# Fitting a helical minibinder to a Dyadobacter response regulator domain

A phenylalanine near the start of a helix was the most distinctive residue of this site, a large aromatic ring in a stretch of serines and aspartates. It belonged to the target, a response regulatory domain-containing protein from Dyadobacter.

Target sequence: MSVPLNFILIDDSSFDLFIYEKLLIKSGLTTSVSKYNSARDAFAWLTDTGSEIPDSIILLDLQMPDMNGFEFIDAYDTLPSEVKNKIKIYMLSSTIDTRDIEKAKESPYIIDLLSKPLEVDLLREKLSL

The starting design was a minibinder of 63 residues: NEEERRRFRRSKEEILRFLERRLRQARSPENKEFFRQLIREYRPLAAREDREFEERMRREAAQ

Structure prediction before any mutation:
């Protein structure tokens, strides 16, 4: 019935990456997931791949060492519109406070800030599926 | 530091509680087994990351 979506997970926790991959595949939203345990490595990959990227959904952890989720968004802003037009970004955080909500809403790239653990049924609703 | 360590542990506890809740709520044998297996696989991954985190903290303290 539905076409599998292309998911990119960016989270410094290998077990969070493992868990969310399993949950997303169980849900039928996708058959496989691209995983990055570093925002810097994910950004480098986006830059190297460029316009060859398929339509994709990024699930972006907020709290990461070295380059956090908002810093990733700052770097992401520099990518060509051709790349950014193919990508939807949802930010994830285990602790969501008012300042994080406000900052996410100010971004033209972050569709929503969602709490961890991710509820896949909620994500399905946000994606209008 | 101490705040970072506390946060790291709390995050893992929240995921485990979430998986246990989903296991209790699952109604089909397939879904129950899915969450049981996920909890089984998750525990050693969490333990490995705990060891790696603590090893890093020890190396930094020993400088």
């Amino acid at each position: 019935m539905s076409v599998p979506l292309n998911f990119i997970l960016i989270d410094d926790s290998s077990f969070d990456l493992f868990i969310y991959e399993k949950l997303l595949i169980k849900s039928g939203l996708t058959t496989s997931v691209s995983k990055y345990n570093s925002a810097r490595d994910a950004f480098a990959w986006l830059t190297d791949t460029g316009s060859e990227i398929p339509d994709s959904i990024i699930l972006l952890d907020l709290q990461m060492p070295d380059m956090n989720g908002f810093e990733f968004i700052d770097a992401y802003d520099t990518l060509p519109s051709e790349v950014k037009n193919k990508i939807k970004i949802y930010m994830l955080s285990s602790t969501i406070d008012t300042r994080d909500i406000e900052k996410a809403k100010e971004s033209p790239y972050i569709i929503d800030l969602l709490s961890k653990p991710l509820e896949v049924d909620l994500l399905r609703e946000k994606l209008s599926l | 530091n101490e705040e970072e360590r506390r946060r790291f542990r709390r995050s893992k506890e929240e995921i485990l509680r979430f998986l246990e809740r989903r296991l209790r709520q699952a109604r089909s044998p397939e879904n129950k087994e899915f969450f049981r297996q996920l909890i089984r696989e998750y525990r050693p991954l969490a333990a490995r990351e705990d060891r790696e985190f603590e090893e890093r903290m020890r190396r930094e303290a020993a400088q």

Every structure and outcome described here was computed, and none came from a binding experiment. A script chose the edits, all of them in the binder, and made each mutant from the best design so far, called the baseline.

## The two binder helices and the target's Phe15

The first mutant changed phenylalanine 34 to leucine and glutamate 49 to arginine, both in helix 2. The starting design had no reliable placement on the target, so neither old residue had contacts to describe. The mutant ranked worse and was dropped. It could not be placed reliably either, which left no structural explanation.

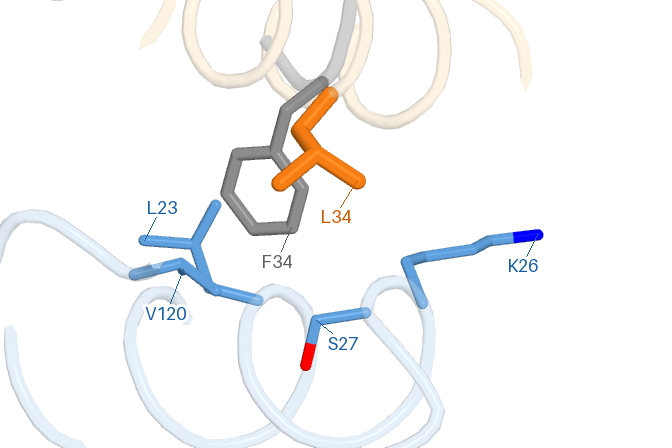
Phenylalanine 34 to leucine, with the old binder laid onto the new pose, the old side chain in gray, the new in orange, and target Leu23, Lys26, Ser27 and Val120 in blue. Each close-up shows one of several predicted models, with close polar atoms joined by dashes; the discussion ignores those that don't recur across predictions.

Again from the unplaced starting design, the next mutant changed serine 11 to glutamine and lysine 12 to arginine in helix 1, and glutamate 55 to alanine in helix 2. Predicted affinity rose sharply, and this became the baseline. The binder now had a defined pose, with its Arg12 lying against target Phe15 and its Gln11 grazing target Asp12, Ser13 and Phe15. Binder Ala55 made no lasting contact. Arginine's flat guanidinium group suits an aromatic ring and may have helped settle the pose, although no edit was tested alone.

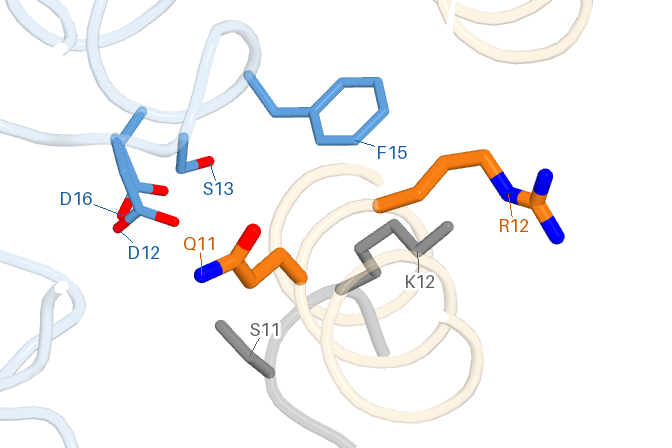
Serine 11 to glutamine and lysine 12 to arginine, beside target Asp12, Ser13, Phe15 and Asp16.

Then came arginine 12 to methionine, tyrosine 42 to arginine and leucine 45 to lysine. Binder Arg12 had rested on target Phe15, Leu45 on target Phe18, and Tyr42 on both. The mutant ranked far worse and no longer had a dependable pose. Replacing the cover of two hydrophobic rings with charged side chains was a likely cause, and losing Arg12 may have added to it.

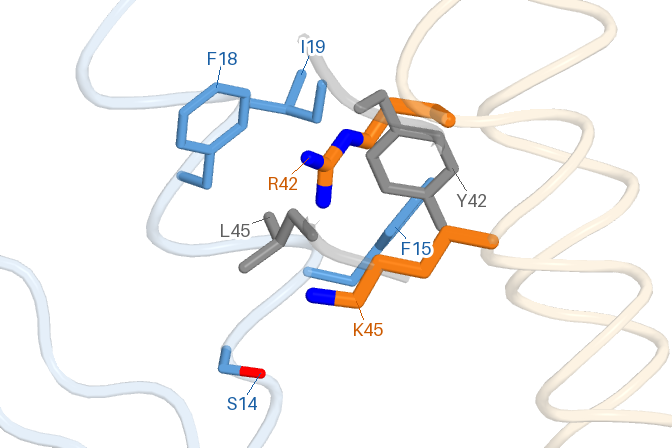
Tyrosine 42 to arginine and leucine 45 to lysine, with target Ser14, Phe15, Phe18 and Ile19.

## The target's Ile19, Leu23 and Pro117

The next edits were isoleucine 15 to methionine, arginine 22 to lysine and phenylalanine 34 to tryptophan. Binder Ile15 had touched target Phe15, Asp16 and Ile19, Arg22 had formed a salt bridge with target Glu119, and Phe34 had leaned on target Leu23 and Lys26. The combination was predicted to be helpful, and all three edits were carried forward.

Binder Met15 reached target Ile19, Tyr20 and Pro117, the new lysine kept the salt bridge, and Trp34 added target Lys22 to its neighbors. The binder's own Phe18 traded target Ile19 and Leu23 for Glu119, while its Phe8 moved from target Phe15 to Asp12. The reach of unbranched methionine and the breadth of the indole were both plausible contributors.

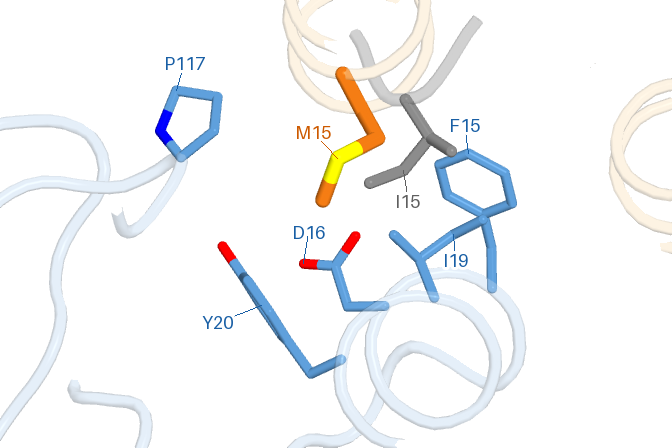
Isoleucine 15 to methionine, among target Phe15, Asp16, Ile19, Tyr20 and Pro117.

On this baseline, a mutant combined glutamate 4 to valine, arginine 7 to threonine and phenylalanine 18 to isoleucine. Binder Glu4 had only brushed target Pro65, Arg7 had paired with target Asp12 and touched Gln63, and binder Phe18 had sat against target Pro117 and Glu119. Predicted affinity fell. Binder Ile18 kept those neighbors, Thr7 met target Ser94 and Thr95, and Gln11 gained a hydrogen bond to target Asp16. However, the salt bridges to target Asp12 and Glu119 were gone, which probably outweighed the gains.

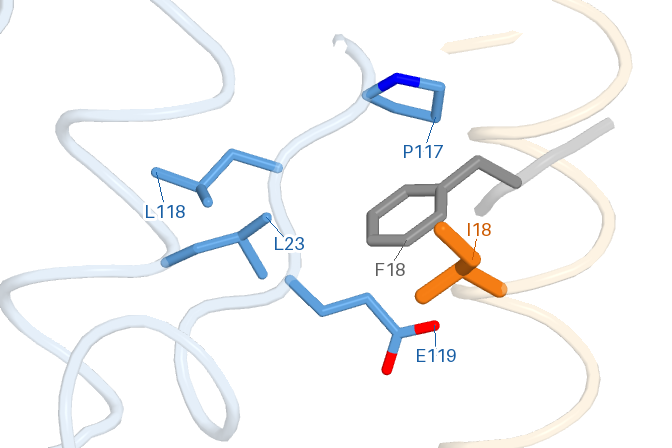
Binder phenylalanine 18 to isoleucine, near target Leu23, Pro117, Leu118 and Glu119.

Phenylalanine 18 to leucine revisited that spot by target Pro117 and Glu119, together with leucine 38 to alanine, where the leucine had touched target Phe18, Ile19 and Lys22. This pair was expected to hurt. Binder Leu18 retained the ring's partners, but Ala38 scarcely reached target Ile19. Lost hydrophobic packing seemed the likely cost, despite gains elsewhere that included a salt bridge from binder Lys22 to target Asp121.

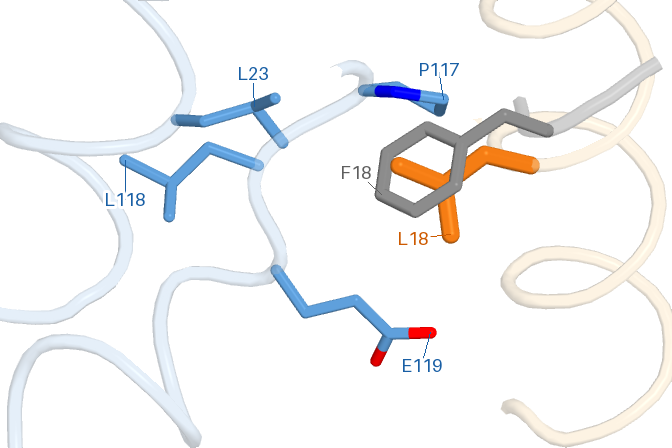
Binder phenylalanine 18 to leucine, with target Leu23, Pro117, Leu118 and Glu119.

## The loops around the target's Asp12 and Ser94

Glutamate 4 to methionine came with glutamine 11 to aspartate. In the baseline, binder Glu4 skimmed target Pro65, and Gln11 hydrogen-bonded to target Ser94. The edits were predicted to be harmless but brought no gain, so they were not kept. Binder Met4 had no stable partner, and Asp11 just grazed target Ser94, suggesting that this hydrogen bond had been worth little.

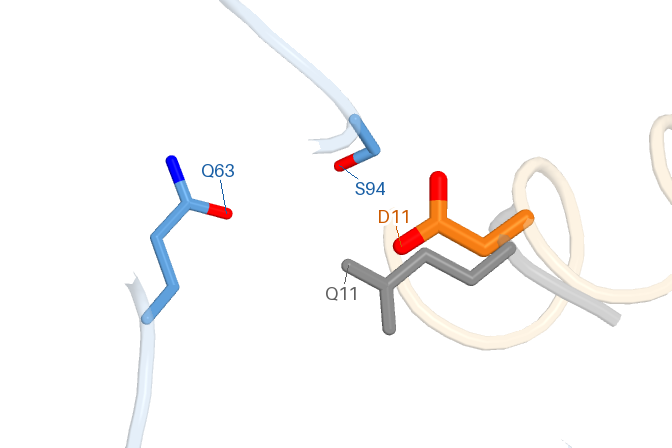
Glutamine 11 to aspartate, beside target Gln63 and Ser94.

Another mutant changed phenylalanine 8 to aspartate and arginine 12 to serine, whose old side chains had lain against target Asp12 and Phe15, respectively. It ranked worse. Neither replacement stayed in contact with the target. Both were probably too short, and an aspartate may also have been unwelcome near the target's acidic Asp12.

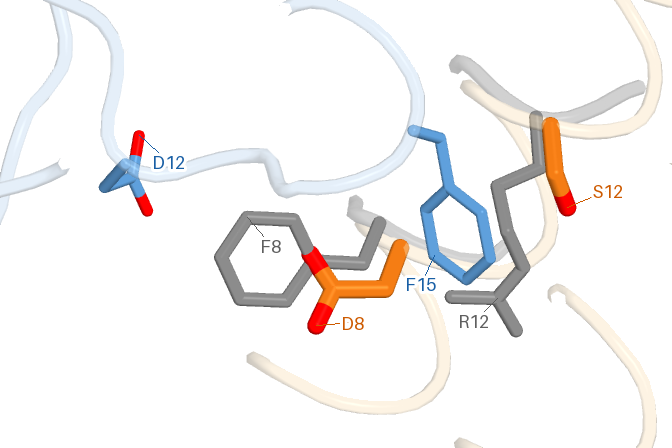
Phenylalanine 8 to aspartate and arginine 12 to serine, with target Asp12 and Phe15.

## Either side of the target's Ile19

Methionine 15 to valine was combined with glutamate 41 to phenylalanine and glutamate 49 to serine. Binder Met15 had contacted target Ile19, Tyr20 and Pro117, Glu41 had touched target Phe18, and Glu49 had brushed target Ser14 and Phe15. The set was predicted to be harmful. Binder Val15 kept only target Ile19, Phe41 stayed on target Phe18, and Ser49 lost touch. Binder Phe53 and Met57 picked up contacts with the target's phenylalanines, but the salt bridge to target Asp12 disappeared. Valine's short reach probably contributed to the decline.

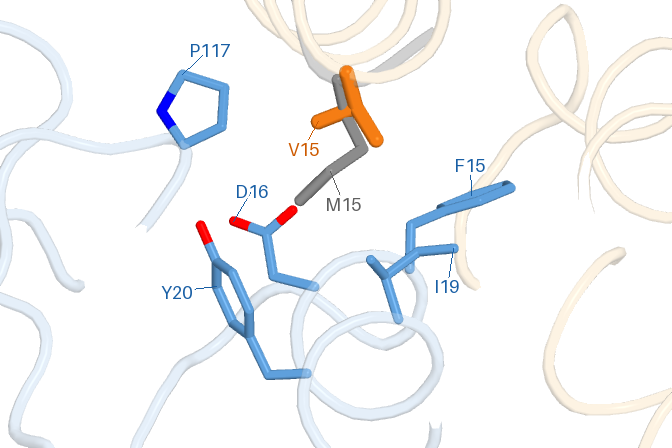
Methionine 15 to valine, among target Phe15, Asp16, Ile19, Tyr20 and Pro117.

The next mutant carried glutamate 4 to glutamine, glutamate 14 to aspartate and leucine 38 to phenylalanine. Binder Glu4 had lightly touched target Pro65, as had Glu14 target Ser94 and Pro117, while Leu38 had rested on target Phe18, Ile19 and Lys22. Predicted affinity fell steeply. Binder Phe38 added target Leu23 and Asp14 settled against target Pro117, but binder Leu19 lost target Ile19, and Trp34 lost target Lys22. The larger ring may have won its contacts by wedging its neighbors away.

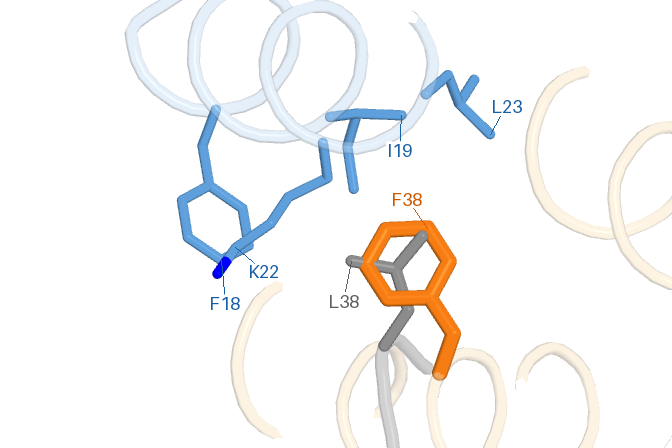
Leucine 38 to phenylalanine, facing target Phe18, Ile19, Lys22 and Leu23.

Leucine 38 to glutamate followed at the same patch, with arginine 7 to methionine and glutamate 49 to lysine. Binder Arg7 had engaged target Asp12 and Gln63, and Glu49 had skimmed target Ser14 and Phe15. This mutant ranked far worse, and its position on the target became uncertain. Burying a carboxylate against target Phe18 and Ile19 was probably costly even with target Lys22 nearby, and methionine could not replace the arginine's salt bridge.

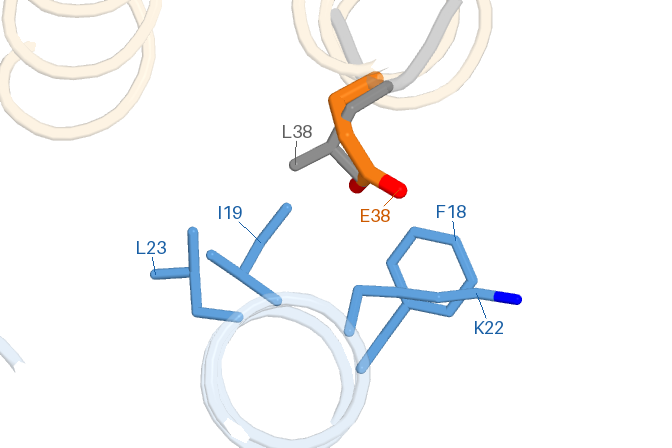
Leucine 38 to glutamate, with the mutant laid onto the earlier design's pose beside target Phe18, Ile19, Lys22 and Leu23.

Glutamate 4 to tyrosine and methionine 15 to tyrosine replaced, respectively, a glancing contact with target Pro65 and the packing against target Ile19, Tyr20 and Pro117. The pair was expected to hurt badly. Binder Tyr15 nevertheless touched target Phe15, Asp16, Tyr20, Lys116 and Pro117, with a hydrogen bond to Tyr20. It no longer touched target Ile19, and binder Phe8 left target Asp12, which Tyr4 now brushed. These contacts did not readily explain so large a fall, though the rigid ring may have fitted less comfortably than methionine.

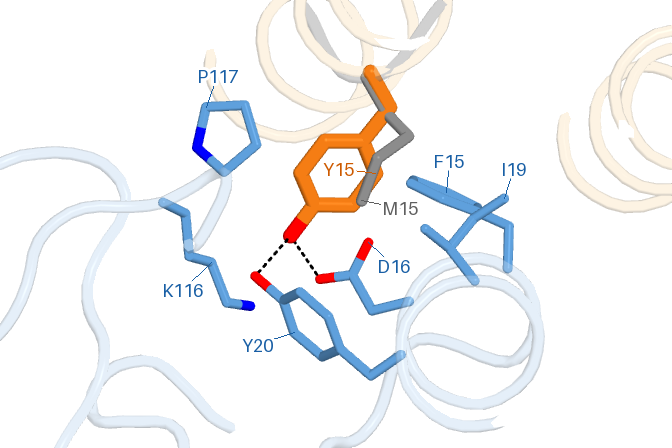
Methionine 15 to tyrosine, with target Phe15, Asp16, Ile19, Tyr20, Lys116 and Pro117.

## The two ends of the target helix

Asparagine 31 to glutamate was paired with glutamate 49 to valine. Binder Asn31 had hydrogen-bonded to target Lys26, and Glu49 had grazed target Ser14 and Phe15. Predicted affinity was essentially unchanged, and the baseline stood. Binder Glu31 found no steady partner despite its complementary charge, while Val49 settled on target Phe15. Either both changes mattered little, or a loss and a gain cancelled.

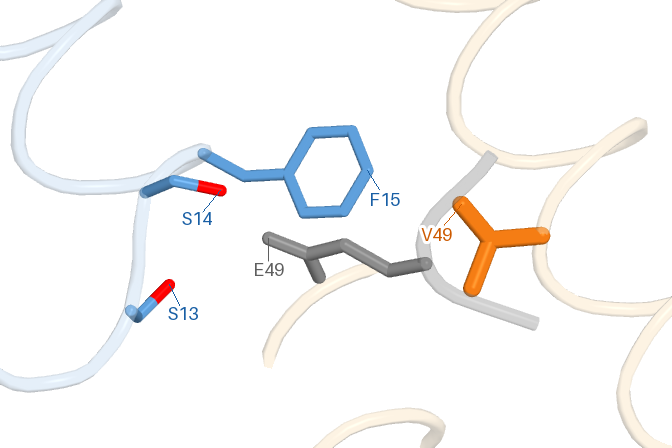
Glutamate 49 to valine, near target Ser13, Ser14 and Phe15.

Next were serine 28 to glycine and leucine 45 to phenylalanine. Binder Ser28 lay in the loop between the helices with no regular target contact, and Leu45 had touched target Phe18. The mutant ranked far better and became the baseline.

Binder Phe45 spread across target Ser14, Phe15 and Phe18. Binder Phe8 returned from target Asp12 to Phe15, and Gln11 closed onto target Ser13 and Phe15. Meanwhile, binder Phe18 let go of target Glu119, and Leu38 of target Phe18. An aromatic ring spanning both target phenylalanines was the likeliest source of the gain, although Gly28, still without a target contact, may have eased the turn.

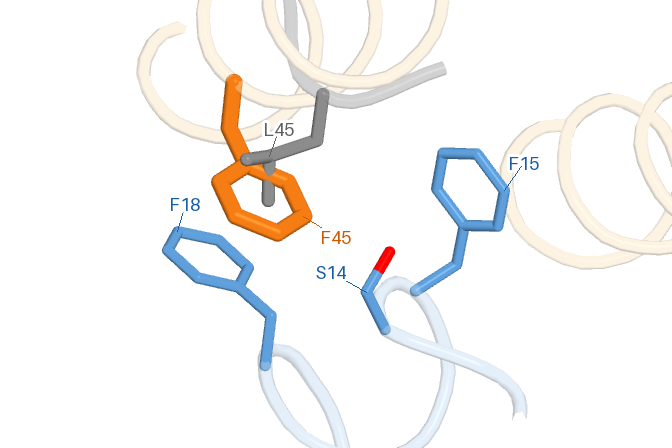
Leucine 45 to phenylalanine, beside target Ser14, Phe15 and Phe18.

## The hydrophobic face from the target's Phe15 to Leu23

From there, a mutant changed phenylalanine 18 to tryptophan, leucine 38 to tyrosine and alanine 46 to leucine. Binder Phe18 had been lying on target Leu23 and Pro117, Leu38 on target Ile19 and Lys22, and Ala46 on target Phe15. The edits were predicted to be very harmful, and no trustworthy pose remained. All three enlarged side chains that already touched the target, so crowding was a reasonable explanation.

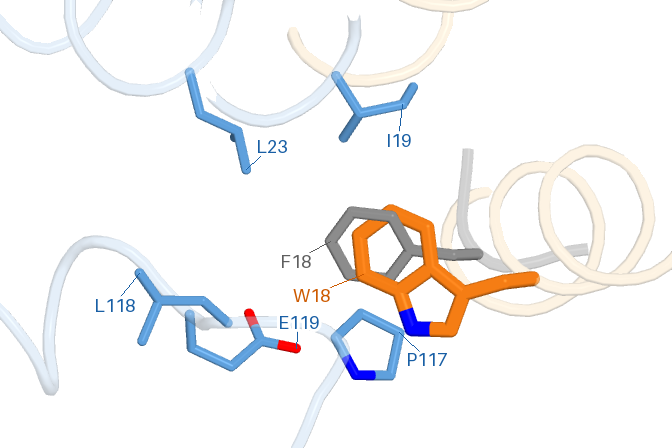
Binder phenylalanine 18 to tryptophan, with target Ile19, Leu23, Pro117, Leu118 and Glu119.

Arginine 7 to proline came with tryptophan 34 to alanine and phenylalanine 45 to tyrosine. Binder Arg7 had held target Asp12 and the backbone of Gln63, Trp34 had covered target Lys22, Leu23 and Lys26, and Phe45 had spanned target Ser14, Phe15 and Phe18. Predicted affinity fell a long way, and the binder could not be placed with confidence. Proline could have disturbed helix 1, and alanine removed a broad packing surface, so the effect of the added hydroxyl at position 45 could not be separated out.

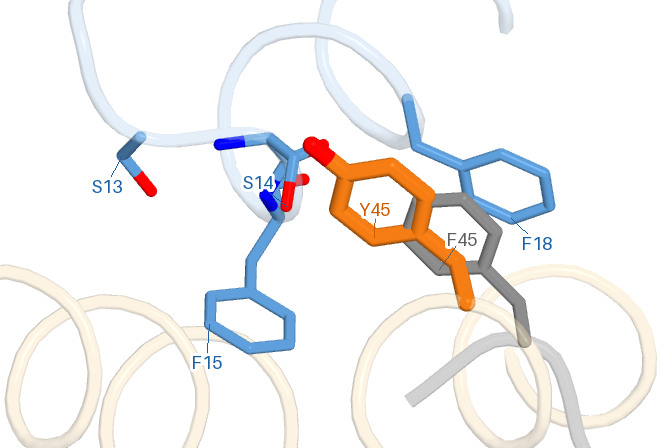
Phenylalanine 45 to tyrosine, with the mutant laid onto the earlier design's pose near target Ser13, Ser14, Phe15 and Phe18.

Another mutant combined arginine 12 to proline, leucine 19 to glutamate and asparagine 31 to serine. Their target partners had been Phe15, Ile19 and, through a hydrogen bond, Lys26, respectively. It ranked far worse and lacked a well-defined pose. A proline within the helix and a charge facing target Ile19 were the stronger suspects, since an earlier mutant had lost the Lys26 bond without evident harm.

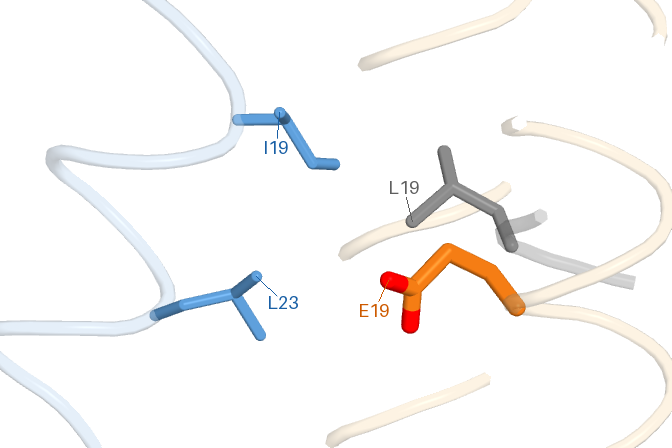
Binder leucine 19 to glutamate, beside target Ile19 and Leu23.

Phenylalanine 18 to tyrosine was tried with leucine 38 to methionine and glutamate 49 to arginine. Binder Phe18 had touched target Leu23 and Pro117, and Leu38 target Ile19 and Lys22, while Glu49 had lain against target Ser14 and Phe15, hydrogen-bonding to the serine. These edits were expected to hurt and were not kept. Binder Tyr18 preserved its packing and added a hydrogen bond to the backbone of target Leu118, and Arg49 reproduced the glutamate's contacts. Binder Met38, however, lost target Ile19, which may have cost more than the new bond returned.

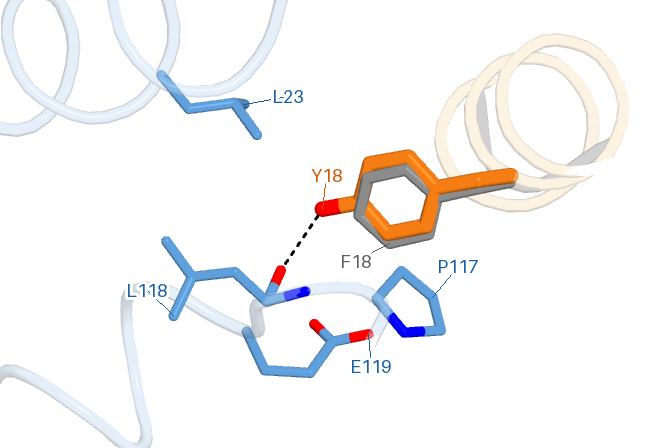
Binder phenylalanine 18 to tyrosine, near target Leu23, Pro117, Leu118 and Glu119.

## The whole interface

The best design was the baseline established by serine 28 to glycine and leucine 45 to phenylalanine: NEEERRRFRRQREEMLRFLERKLRQARGPENKEWFRQLIREYRPFAAREDREFEARMRREAAQ

It also retained Gln11, Arg12, Met15, Lys22, Trp34 and Ala55 from earlier edits. It ranked far better than the start and had a confidently predicted interface.

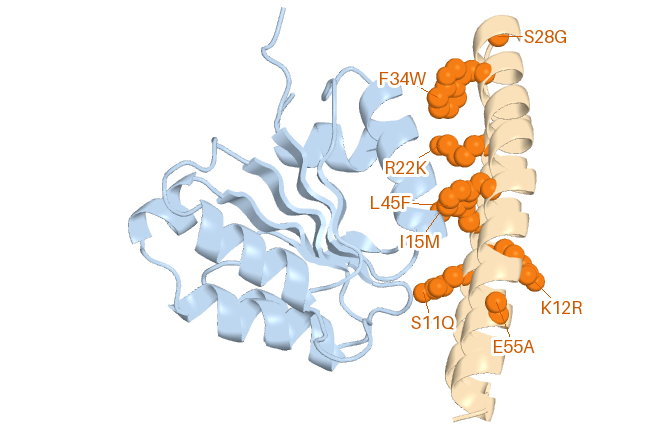
The whole final complex, with the target in pale blue, the binder in pale orange, and side chains that differ from the start as orange spheres.

The predictions favored a binder that surrounded target Phe15 from both helices, using Phe8, Gln11, Arg12 and Met15 on one side and Tyr42, Phe45 and a small Ala46 on the other. The aromatic rings at binder positions 42 and 45 also covered target Phe18. Over target Ile19, they favored medium-sized hydrophobic side chains, with methionine at binder position 15 and leucines at 19 and 38. Farther along, binder Phe18, Trp34 and Phe35 gave aromatic cover to target Leu23. Complementary charges bordered this face, pairing binder Arg7 with target Asp12, binder Lys22 with target Glu119, and binder Glu41 with target Lys22. Binder positions 4, 11, 31 and 49 looked more tolerant, at least before Phe45 arrived.

Because the edits came in groups, these preferences remained inferences. With that caution, the predictions favored keeping charges off the hydrophobic face and prolines out of helix 1, and avoiding either smaller or bulkier side chains at binder positions 15, 18 and 38. Well-fitted nonpolar packing appeared to count for more than an extra hydrogen bond.